Antibody recognition of a birch Olee1-like protein

The target was the Olee1-like protein of Betula pendula: ESRFFVEGKVYCDNCRTQFVTKLSTYMKGAKVSLECRNREGGTLIYSSDSETDKSGTYRIPVDGDHEEEICEIALKKSSDPDCSEVSKDPFLKKSARISLTKNNGISTPVRLANPLGFMKKKPLPECAKALRELGMNPDDVIQ

The starting design was an antibody Fv: VH: QVQLVQSGAEVKKPGASVKVSCKAFGYTFTGHSIHWVRQAPGQGLEWVGWIKLIMGMKNYAQKFQGRVTMTRDTSISTAYMELSRLRSDDTAVYYCARHDNALNYSDIWGQGTMVTVSS VL: DIQMTQSPSSVSASVGDRVTIACRASESIYDALNWYQQRPGKAPQLLIYAGSILQSGVPSRFSGSGSGTDFTLTINSLQPEDFATYYCQQAHGSRFTFGGGTKLEIK

Predicted complex (target, then binder):
């Protein structure tokens, strides 16, 4: 069977850390796209748009085996104007790579993608304490 | 070609400090993180911490809080790990690894630096 | 911190065998699981990331599966060069953790 379901969550990166913290909030109505591109030239071969539900979860049905493609979930549009920034740095996380083939040893049709986050323009005041609890310097977050 | 080259082996006494360097070649240094991982003789891999190189954000494993400092000098594409108040159980090979922030894996590893702590 | 339980701690197998190594996370890490191979005296090498995606240059006899908390690495048709120790690593949160390792010995 070559029908897959890609699931993942979109969160507001309230602390601008590029990972989920206790202050992260999951976003209803955020738009994402599954994009599969060929390996040689990067030409878009397959695309499917989706939107997160009340829990911040999207689920994208995918037909066919995409073994020869590079598939990623990309953030498209935030549902919260106060938490809508995506980094312009090409080396920071903007998408979640996902394997959509039966030839990778995964038997379940559901494929869980890593969470993706839009960044809040300014970190929440509570972030300083939360980051210090993790042993991190609050001044080192993405500017 | 992309590589990480680490400083040479160190022999230290208990209570001393050690600073290991990790110099990057062949790629844009600030576009990644450096993770430090150690391995005591005959033991498994133990994550020490990471430093994100463009902004200097860092996080350490709980057991190393207060004893480890990770820094970088972007002008010479070099990351550093300094471990203080050394104990005999800090004897290990210390690796630096390039960590891709977008895909969350360590794809290029240094050759390792043996740090021996003995009296 | 997220605990990673890796089993077995060692396995003996013959060339041509199929070997499966398990890794369990103490909480969901989605697909943020990497597998590394470490040959004796060498630095670790990345085999698999995001639970199941093969790194460039890794032979197709390696495969990764799982998501959430339960993950496996499978080596089909074991070769002599696969004699090594294998580590899983969670890459989900702000602090990363390795499994305890699985030493693969060829009978």
């Amino acid at each position: 069977e070559s029908r897959f379901f890609v699931e993942g969550k979109v969160y507001c990166d309230n602390c601008r850390t590029q990972f989920v913290t206790k202050l992260s909030t999951y976003m209803k109505g955020a738009k994402v796209s599954l994009e599969c591109r060929n390996r040689e030239g990067g030409t878009l071969i397959y695309s499917s748009d989706s939107e997160t539900d009340k829990s911040g979860t999207y689920r994208i049905p995918v037909d066919g085996d995409h073994e020869e493609e590079i598939c990623e979930i990309a953030l498209k549009k935030s549902s919260d104007p106060d938490c809508s920034e995506v980094s312009k740095d090409p080396f920071l996380k903007k998408s979640a790579r996902i394997s959509l083939t039966k030839n990778n040893g995964i038997s379940t049709p559901v494929r869980l993608a890593n969470p993706l986050g839009f960044m809040k323009k300014k970190p929440l005041p509570e972030c300083a304490k939360a980051l210090r609890e993790l042993g991190m310097n609050p001044d080192d977050v993405i500017q | 070609q992309v590589q990480l080259v680490q400083s040479g082996a160190e022999v230290k006494k208990p209570g001393a400090s050690v600073k290991v360097s990790c110099k990057a070649f062949g790629y844009t240094f600030t576009g990644h993180s450096i993770h430090w991982v150690r391995q005591a003789p005959g033991q498994g891999l133990e994550w020490v911490g990471w430093i994100k190189l463009i902004m200097g954000m860092k996080n350490y494993a709980q057991k190393f809080q207060g004893r480890v400092t990770m820094t970088r000098d972007t002008s010479i594409s070099t990351a550093y790990m300094e471990l203080s108040r050394l104990r005999s159980d800090d004897t290990a090979v210390y690796y630096c690894a390039r960590h891709d922030n977008a895909l969350n894996y360590s794809d290029i590893w240094g050759q390792g630096t043996m740090v021996t702590v003995s009296s | 911190d997220i605990q990673m339980t890796q089993s077995p701690s060692s396995v003996s197998a013959s060339v041509g065998d199929r070997v499966t190594i398990a890794c369990r996370a103490s909480e969901s890490i989605y697909d943020a699981l990497n597998w590394y191979q470490q040959r004796p005296g060498k630095a670790p090498q990345l085999l698999i990331y995001a639970g199941s995606i093969l790194q460039s240059g890794v032979p197709s006899r390696f495969s990764g599966s799982g998501s959430g908390t339960d993950f496996t690495l499978t080596i089909n048709s074991l070769q002599p060069e696969d004699f090594a120790t294998y580590y899983c690593q969670q890459a989900h949160g702000s602090r990363f953790t390795f499994g305890g390792g699985t030493k693969l010995e060829i009978k």

All structures and binding effects described here came from computation rather than measurement. Binder residues are marked HC (heavy chain) or LC (light chain) and numbered sequentially along each chain; unmarked residues belong to the target.

At the start, CDR-H2 lay against F19, M136 and D140 to I142, while HC H32 met F91 and HC L103 met R97. CDR-L1 covered L112, N114 and P115, and CDR-L2 reached R97 to S99, N104 and I106. LC Y49 hydrogen-bonded to R97, and LC R95 to the L134 backbone. Each round modified the reference, the best design so far, and was judged against it.

Round 1. The HC A102Y + HC L103E variant was predicted to bind slightly worse and was dropped. In CDR-H3, the tyrosine replaced glancing contacts with hydrogen bonds to E72 and S95. The glutamate exchanged packing on R97 for a salt bridge but lay near E72, so repulsion may have offset the gains.

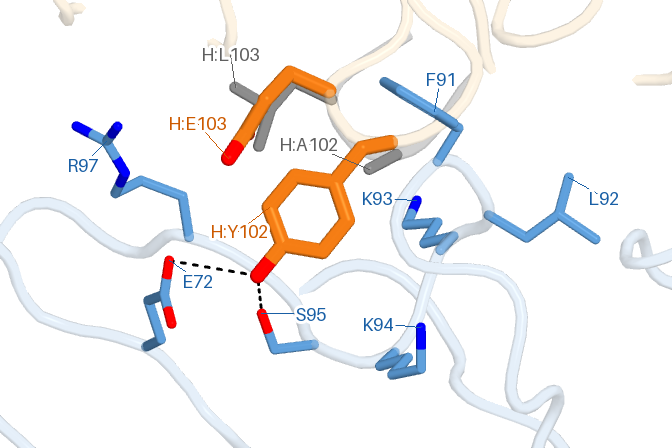
HC A102Y + HC L103E near E72, S95 and R97, with old side chains gray, new ones orange and target residues blue. Each close-up shows one of several predicted models, with close polar atoms joined by dashes; the text follows the consensus of the predictions, so the two can differ.

Round 2. LC R95I brought a large regression in predicted binding. The CDR-L3 arginine had rested on L134 and hydrogen-bonded to its backbone, which an isoleucine side chain cannot do. The variant could not be placed reliably on the target, suggesting that the arginine served as an anchor.

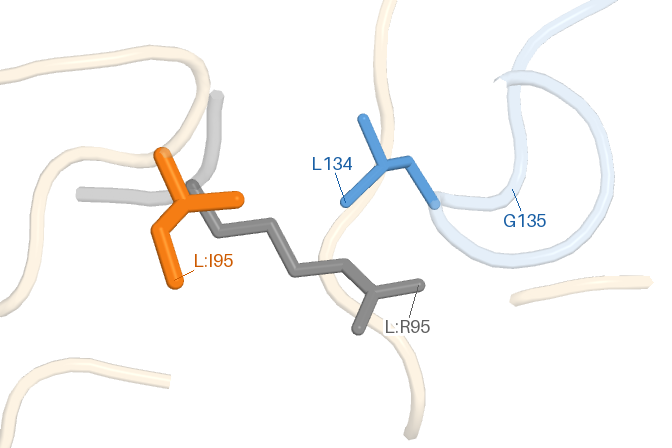
LC R95I beside L134 and G135.

Round 3. Taken together, HC H32Y + LC S94A favored modelled binding, and the variant became the reference. In CDR-H1, the histidine had lain against F91, whereas the tyrosine found no consistent partner. In CDR-L3, alanine preserved the contact with F19 and may have suited that ring better than polar serine, but the contacts did not clearly explain the gain.

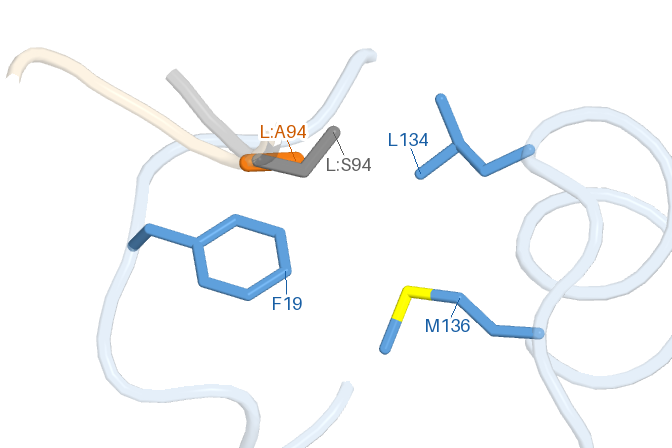
LC S94A with F19, L134 and M136.

Round 4. Modelling suggested that, upon HC G31L + HC M55W, the binder roughly retained its affinity, so the reference stood. Both original residues had only grazed the target. The CDR-H1 leucine now met F91, and the CDR-H2 tryptophan spread over F91, L92, I142 and Q143. HC T28 lost F91, however, so the added bulk may partly have redistributed contact.

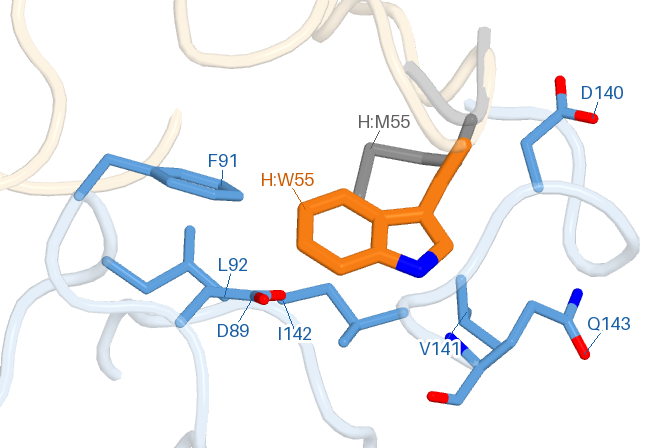
HC M55W among F91, L92, I142 and Q143.

Round 5. With HC A102E + LC Y30L, the binder was predicted to bind far less tightly. The pair placed a charge where a small alanine had skirted F91 to K93, and removed a CDR-L1 ring that covered L112 to P115. No dependable binding geometry emerged, and either substitution could have been responsible.

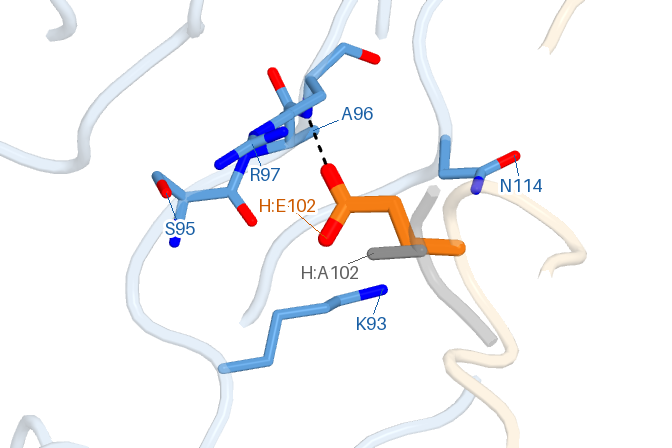
HC A102E near K93, S95 and R97, with the old binder laid onto the new pose.

Round 6. HC K58F + HC L103D impaired computed binding. In CDR-H2, phenylalanine reached N137, where lysine had only brushed M136 and D140. The aspartate formed a salt bridge with K93 but gave up the leucine's packing on R97. As in round 1, a new ion pair here came without a net benefit, perhaps because removing water from a carboxylate is costly.

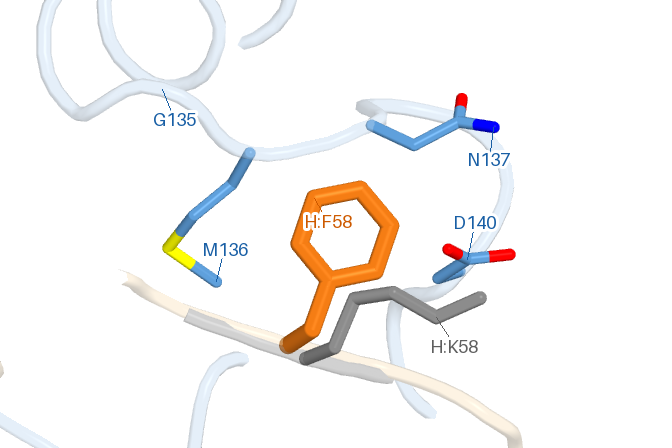
HC K58F near M136, N137 and D140.

Round 7. The HC K52L variant showed neither gain nor loss in predicted binding and was not kept. This CDR-H2 residue exchanged marginal contact with T17 and Q18 for packing on L92. The lysine's charge therefore seemed to contribute little.

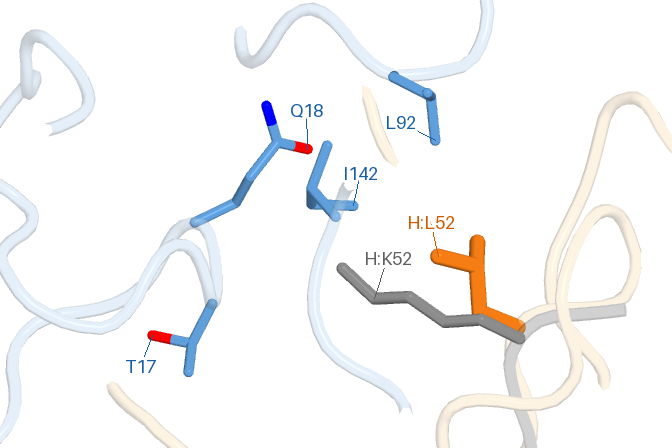
HC K52L with T17, Q18 and L92.

Round 8. HC N101Y was a predicted regression from the reference. The CDR-H3 asparagine had scarcely engaged the target, whereas tyrosine lay against F91 and L92 and hydrogen-bonded to the F91 backbone and, through its own backbone, to K94. HC T28 lost F91, but the otherwise richer contacts left the result unexplained.

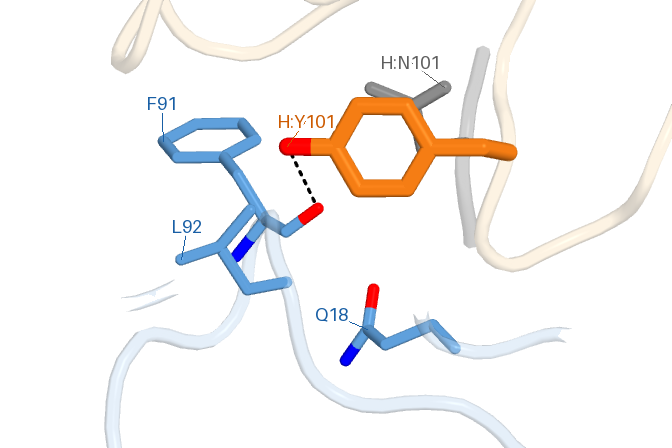
HC N101Y beside Q18, F91 and L92.

Round 9. As a pair, LC Y49E + LC A94I strongly disfavored modelled binding. The framework glutamate turned a hydrogen bond to R97 into a salt bridge. The isoleucine kept F19 and added L134, while HC W50 lost F19. Removal of the aromatic ring, crowding by the branched side chain, or both may have been to blame.

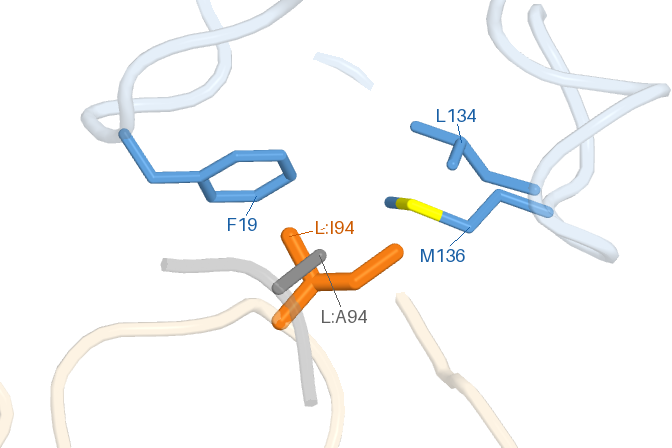
LC A94I with F19, L134 and M136.

Round 10. Modelling suggested that, upon LC Y30I + LC D31Y, the binder lost affinity. LC I30 retained only L112 from the stretch its predecessor had covered. LC Y31 lay against I106, R111 and L112 but lacked the aspartate's hydrogen bonds to the L112 and N114 backbone. LC H92 also lost P115, consistent with a poorer fit along this segment.

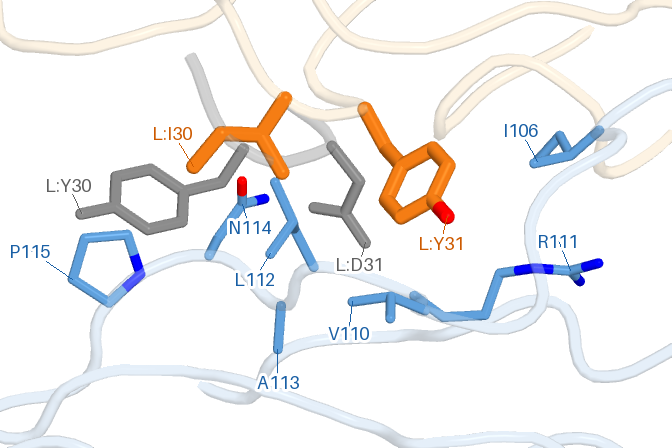
LC Y30I + LC D31Y near I106 and V110 to P115.

Round 11. With HC N104W + LC A32H, the binder was expected to bind much less tightly. The original CDR-H3 and CDR-L1 residues had both sat just within reach of N114. Their larger replacements may have overfilled that space, although the modelled complex was too uncertain to show this.

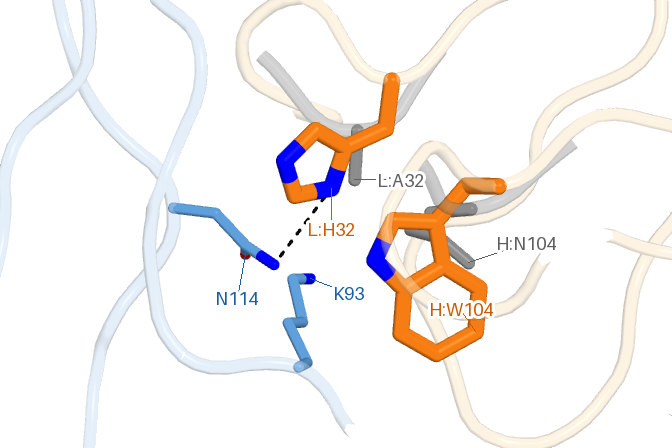
HC N104W + LC A32H with K93 and N114.

Round 12. HC M55N + LC D31S greatly improved computed binding, and both substitutions were carried forward. The asparagine hydrogen-bonded to the backbone of D140, a residue that methionine had only skimmed. The serine maintained hydrogen bonding with L112 and N114, and new main-chain bonds joined HC A102 to S95 and LC A32 to N114. Small, neutral polar side chains may have allowed closer seating, though neither substitution was tested alone.

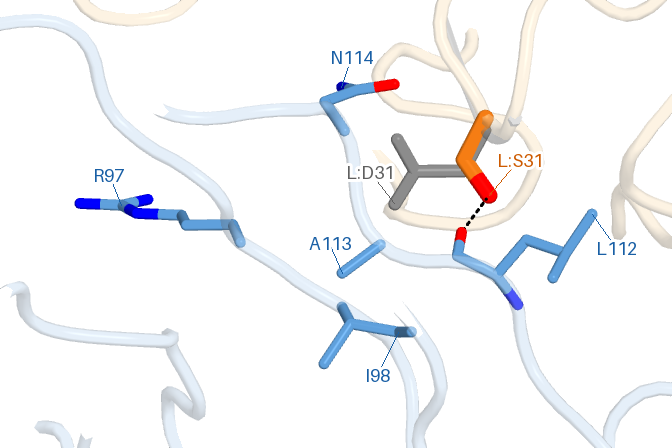
LC D31S beside L112, A113 and N114.

Round 13. The HC Y32V + LC Y30K variant was predicted to bind far worse and was discarded. In the current reference, HC Y32 rested on F91 and LC Y30 on L112 and P115. Without these rings the binder sat differently, with valine grazing N114 and lysine against N103. One or both tyrosines probably helped set the orientation.

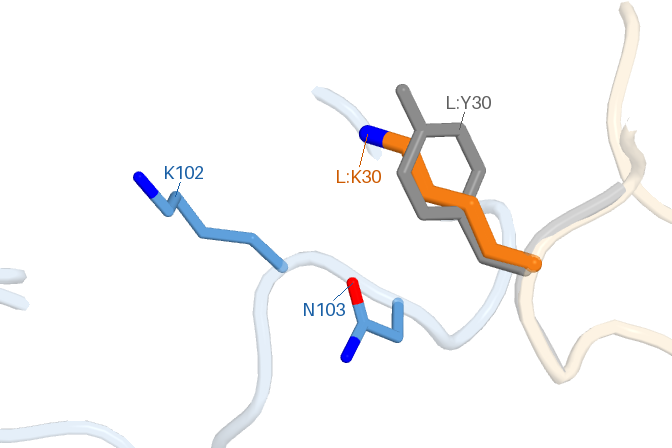
LC Y30K near K102 and N103, with the old binder laid onto the new pose.

Round 14. HC G31A + LC S52G made little difference to predicted binding, and the reference stood. Alanine made firmer contact with F91 than glycine had, but HC Y32 lost that residue and HC N55 lost its bond to D140. In CDR-L2, the serine had lightly touched S99 and N104, and the new glycine brushed only S99.

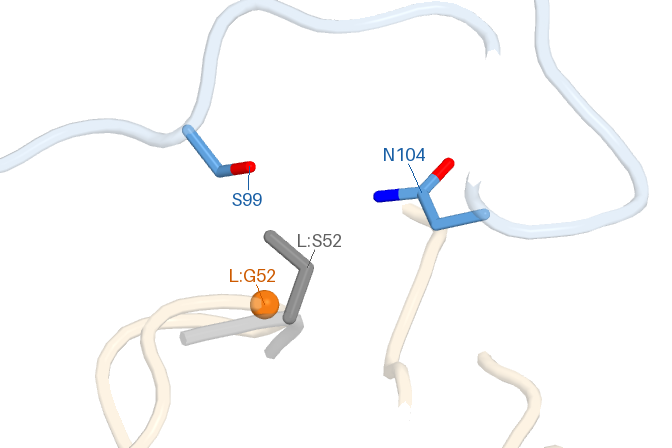
LC S52G with S99 and N104.

Round 15. Taken on its own, LC S52G slightly favored modelled binding and entered the reference. The glycine again hardly met S99, but LC I53 now packed against that residue, and LC S31 and LC S67 gained hydrogen bonds to the L112 backbone. Removing the side chain may have let neighbors settle, a small benefit that HC G31A had apparently cancelled.

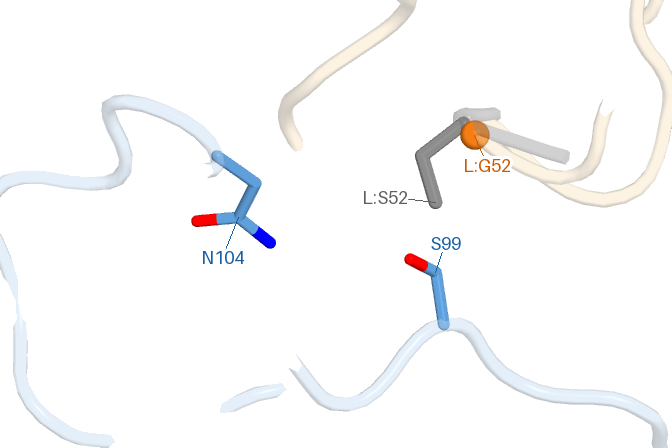
LC S52G beside S99 and N104.

Round 16. Modelling indicated that, upon LC G52A + LC I53S, the binder lost affinity. Alanine, like glycine, made little contact. Serine only grazed R97 and S99, where isoleucine had covered R97 to S99, and HC L103 also lost R97. Reduced nonpolar packing was a plausible cause.

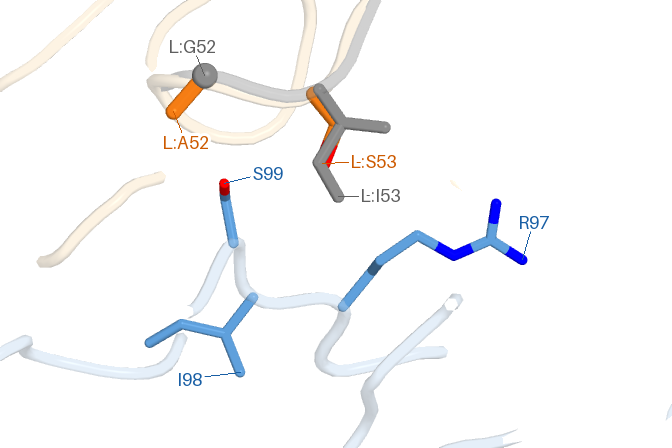
LC G52A + LC I53S against R97, I98 and S99.

Round 17. With HC G31V + LC A50S, the binder was predicted to bind slightly less tightly. Valine gained packing on F91 while HC T28 and HC Y32 lost theirs, suggesting competition for the same ring. The CDR-L2 serine, like the alanine before it, stayed at the fringe of R97.

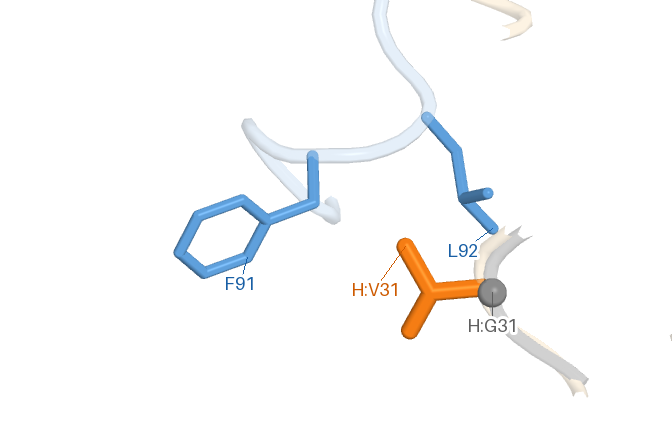
HC G31V beside F91 and L92.

Round 18. HC A102S + LC I53F left computed binding about the same and was not adopted. The serine exchanged a main-chain bond with S95 for hydrogen bonds to the F91 and K93 backbone. Phenylalanine kept the packing on R97 to S99 and reached I70. Lost hydrogen bonds at HC N55 and HC N101 may have balanced these additions.

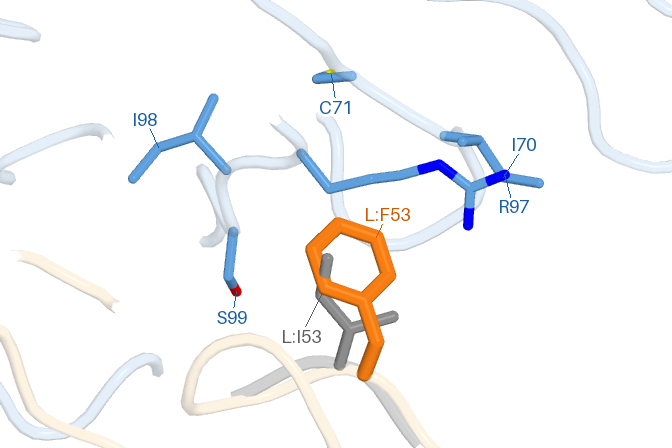
LC I53F with I70, R97, I98 and S99.

The best design came from round 15 and carried HC H32Y + HC M55N + LC D31S + LC S52G + LC S94A. It had a confidently modelled interface and was predicted to bind far better than the start.

Its sequence was: VH: QVQLVQSGAEVKKPGASVKVSCKAFGYTFTGYSIHWVRQAPGQGLEWVGWIKLINGMKNYAQKFQGRVTMTRDTSISTAYMELSRLRSDDTAVYYCARHDNALNYSDIWGQGTMVTVSS VL: DIQMTQSPSSVSASVGDRVTIACRASESIYSALNWYQQRPGKAPQLLIYAGGILQSGVPSRFSGSGSGTDFTLTINSLQPEDFATYYCQQAHGARFTFGGGTKLEIK

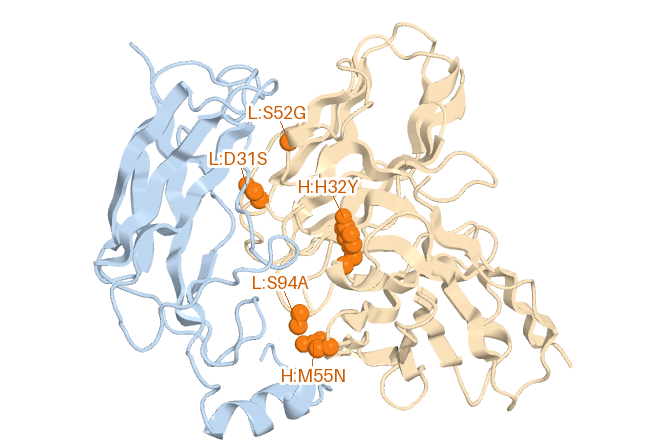
The final complex, with the target pale blue, the binder pale orange and side chains that differ from the start as orange spheres.

Overall, the predictions favored a binder that hydrogen-bonded to the target's backbone. LC R95 at L134 had the clearest individual support. Small, neutral polar residues at HC 55 and LC 31, facing D140 and L112 to N114, together gave the largest gain. Around these bonds, the favored design had tyrosines at HC 32, LC 30 and LC 49, leucine at HC 103 against R97, and a sizeable nonpolar residue at LC 53. It stayed small at LC 52 and LC 94, with glycine and alanine.

The predictions argued against replacing LC R95 or putting tyrosine at HC 101. On the less certain evidence of paired substitutions, they also disfavored acidic residues at HC 102, HC 103 and LC 49, loss of the LC Y30 ring, and bulk at HC 104, LC 31, LC 32 and LC 94. Extra packing around F91 brought no predicted benefit, and a close fit along the target's backbone appeared to matter more than added surface or new salt bridges.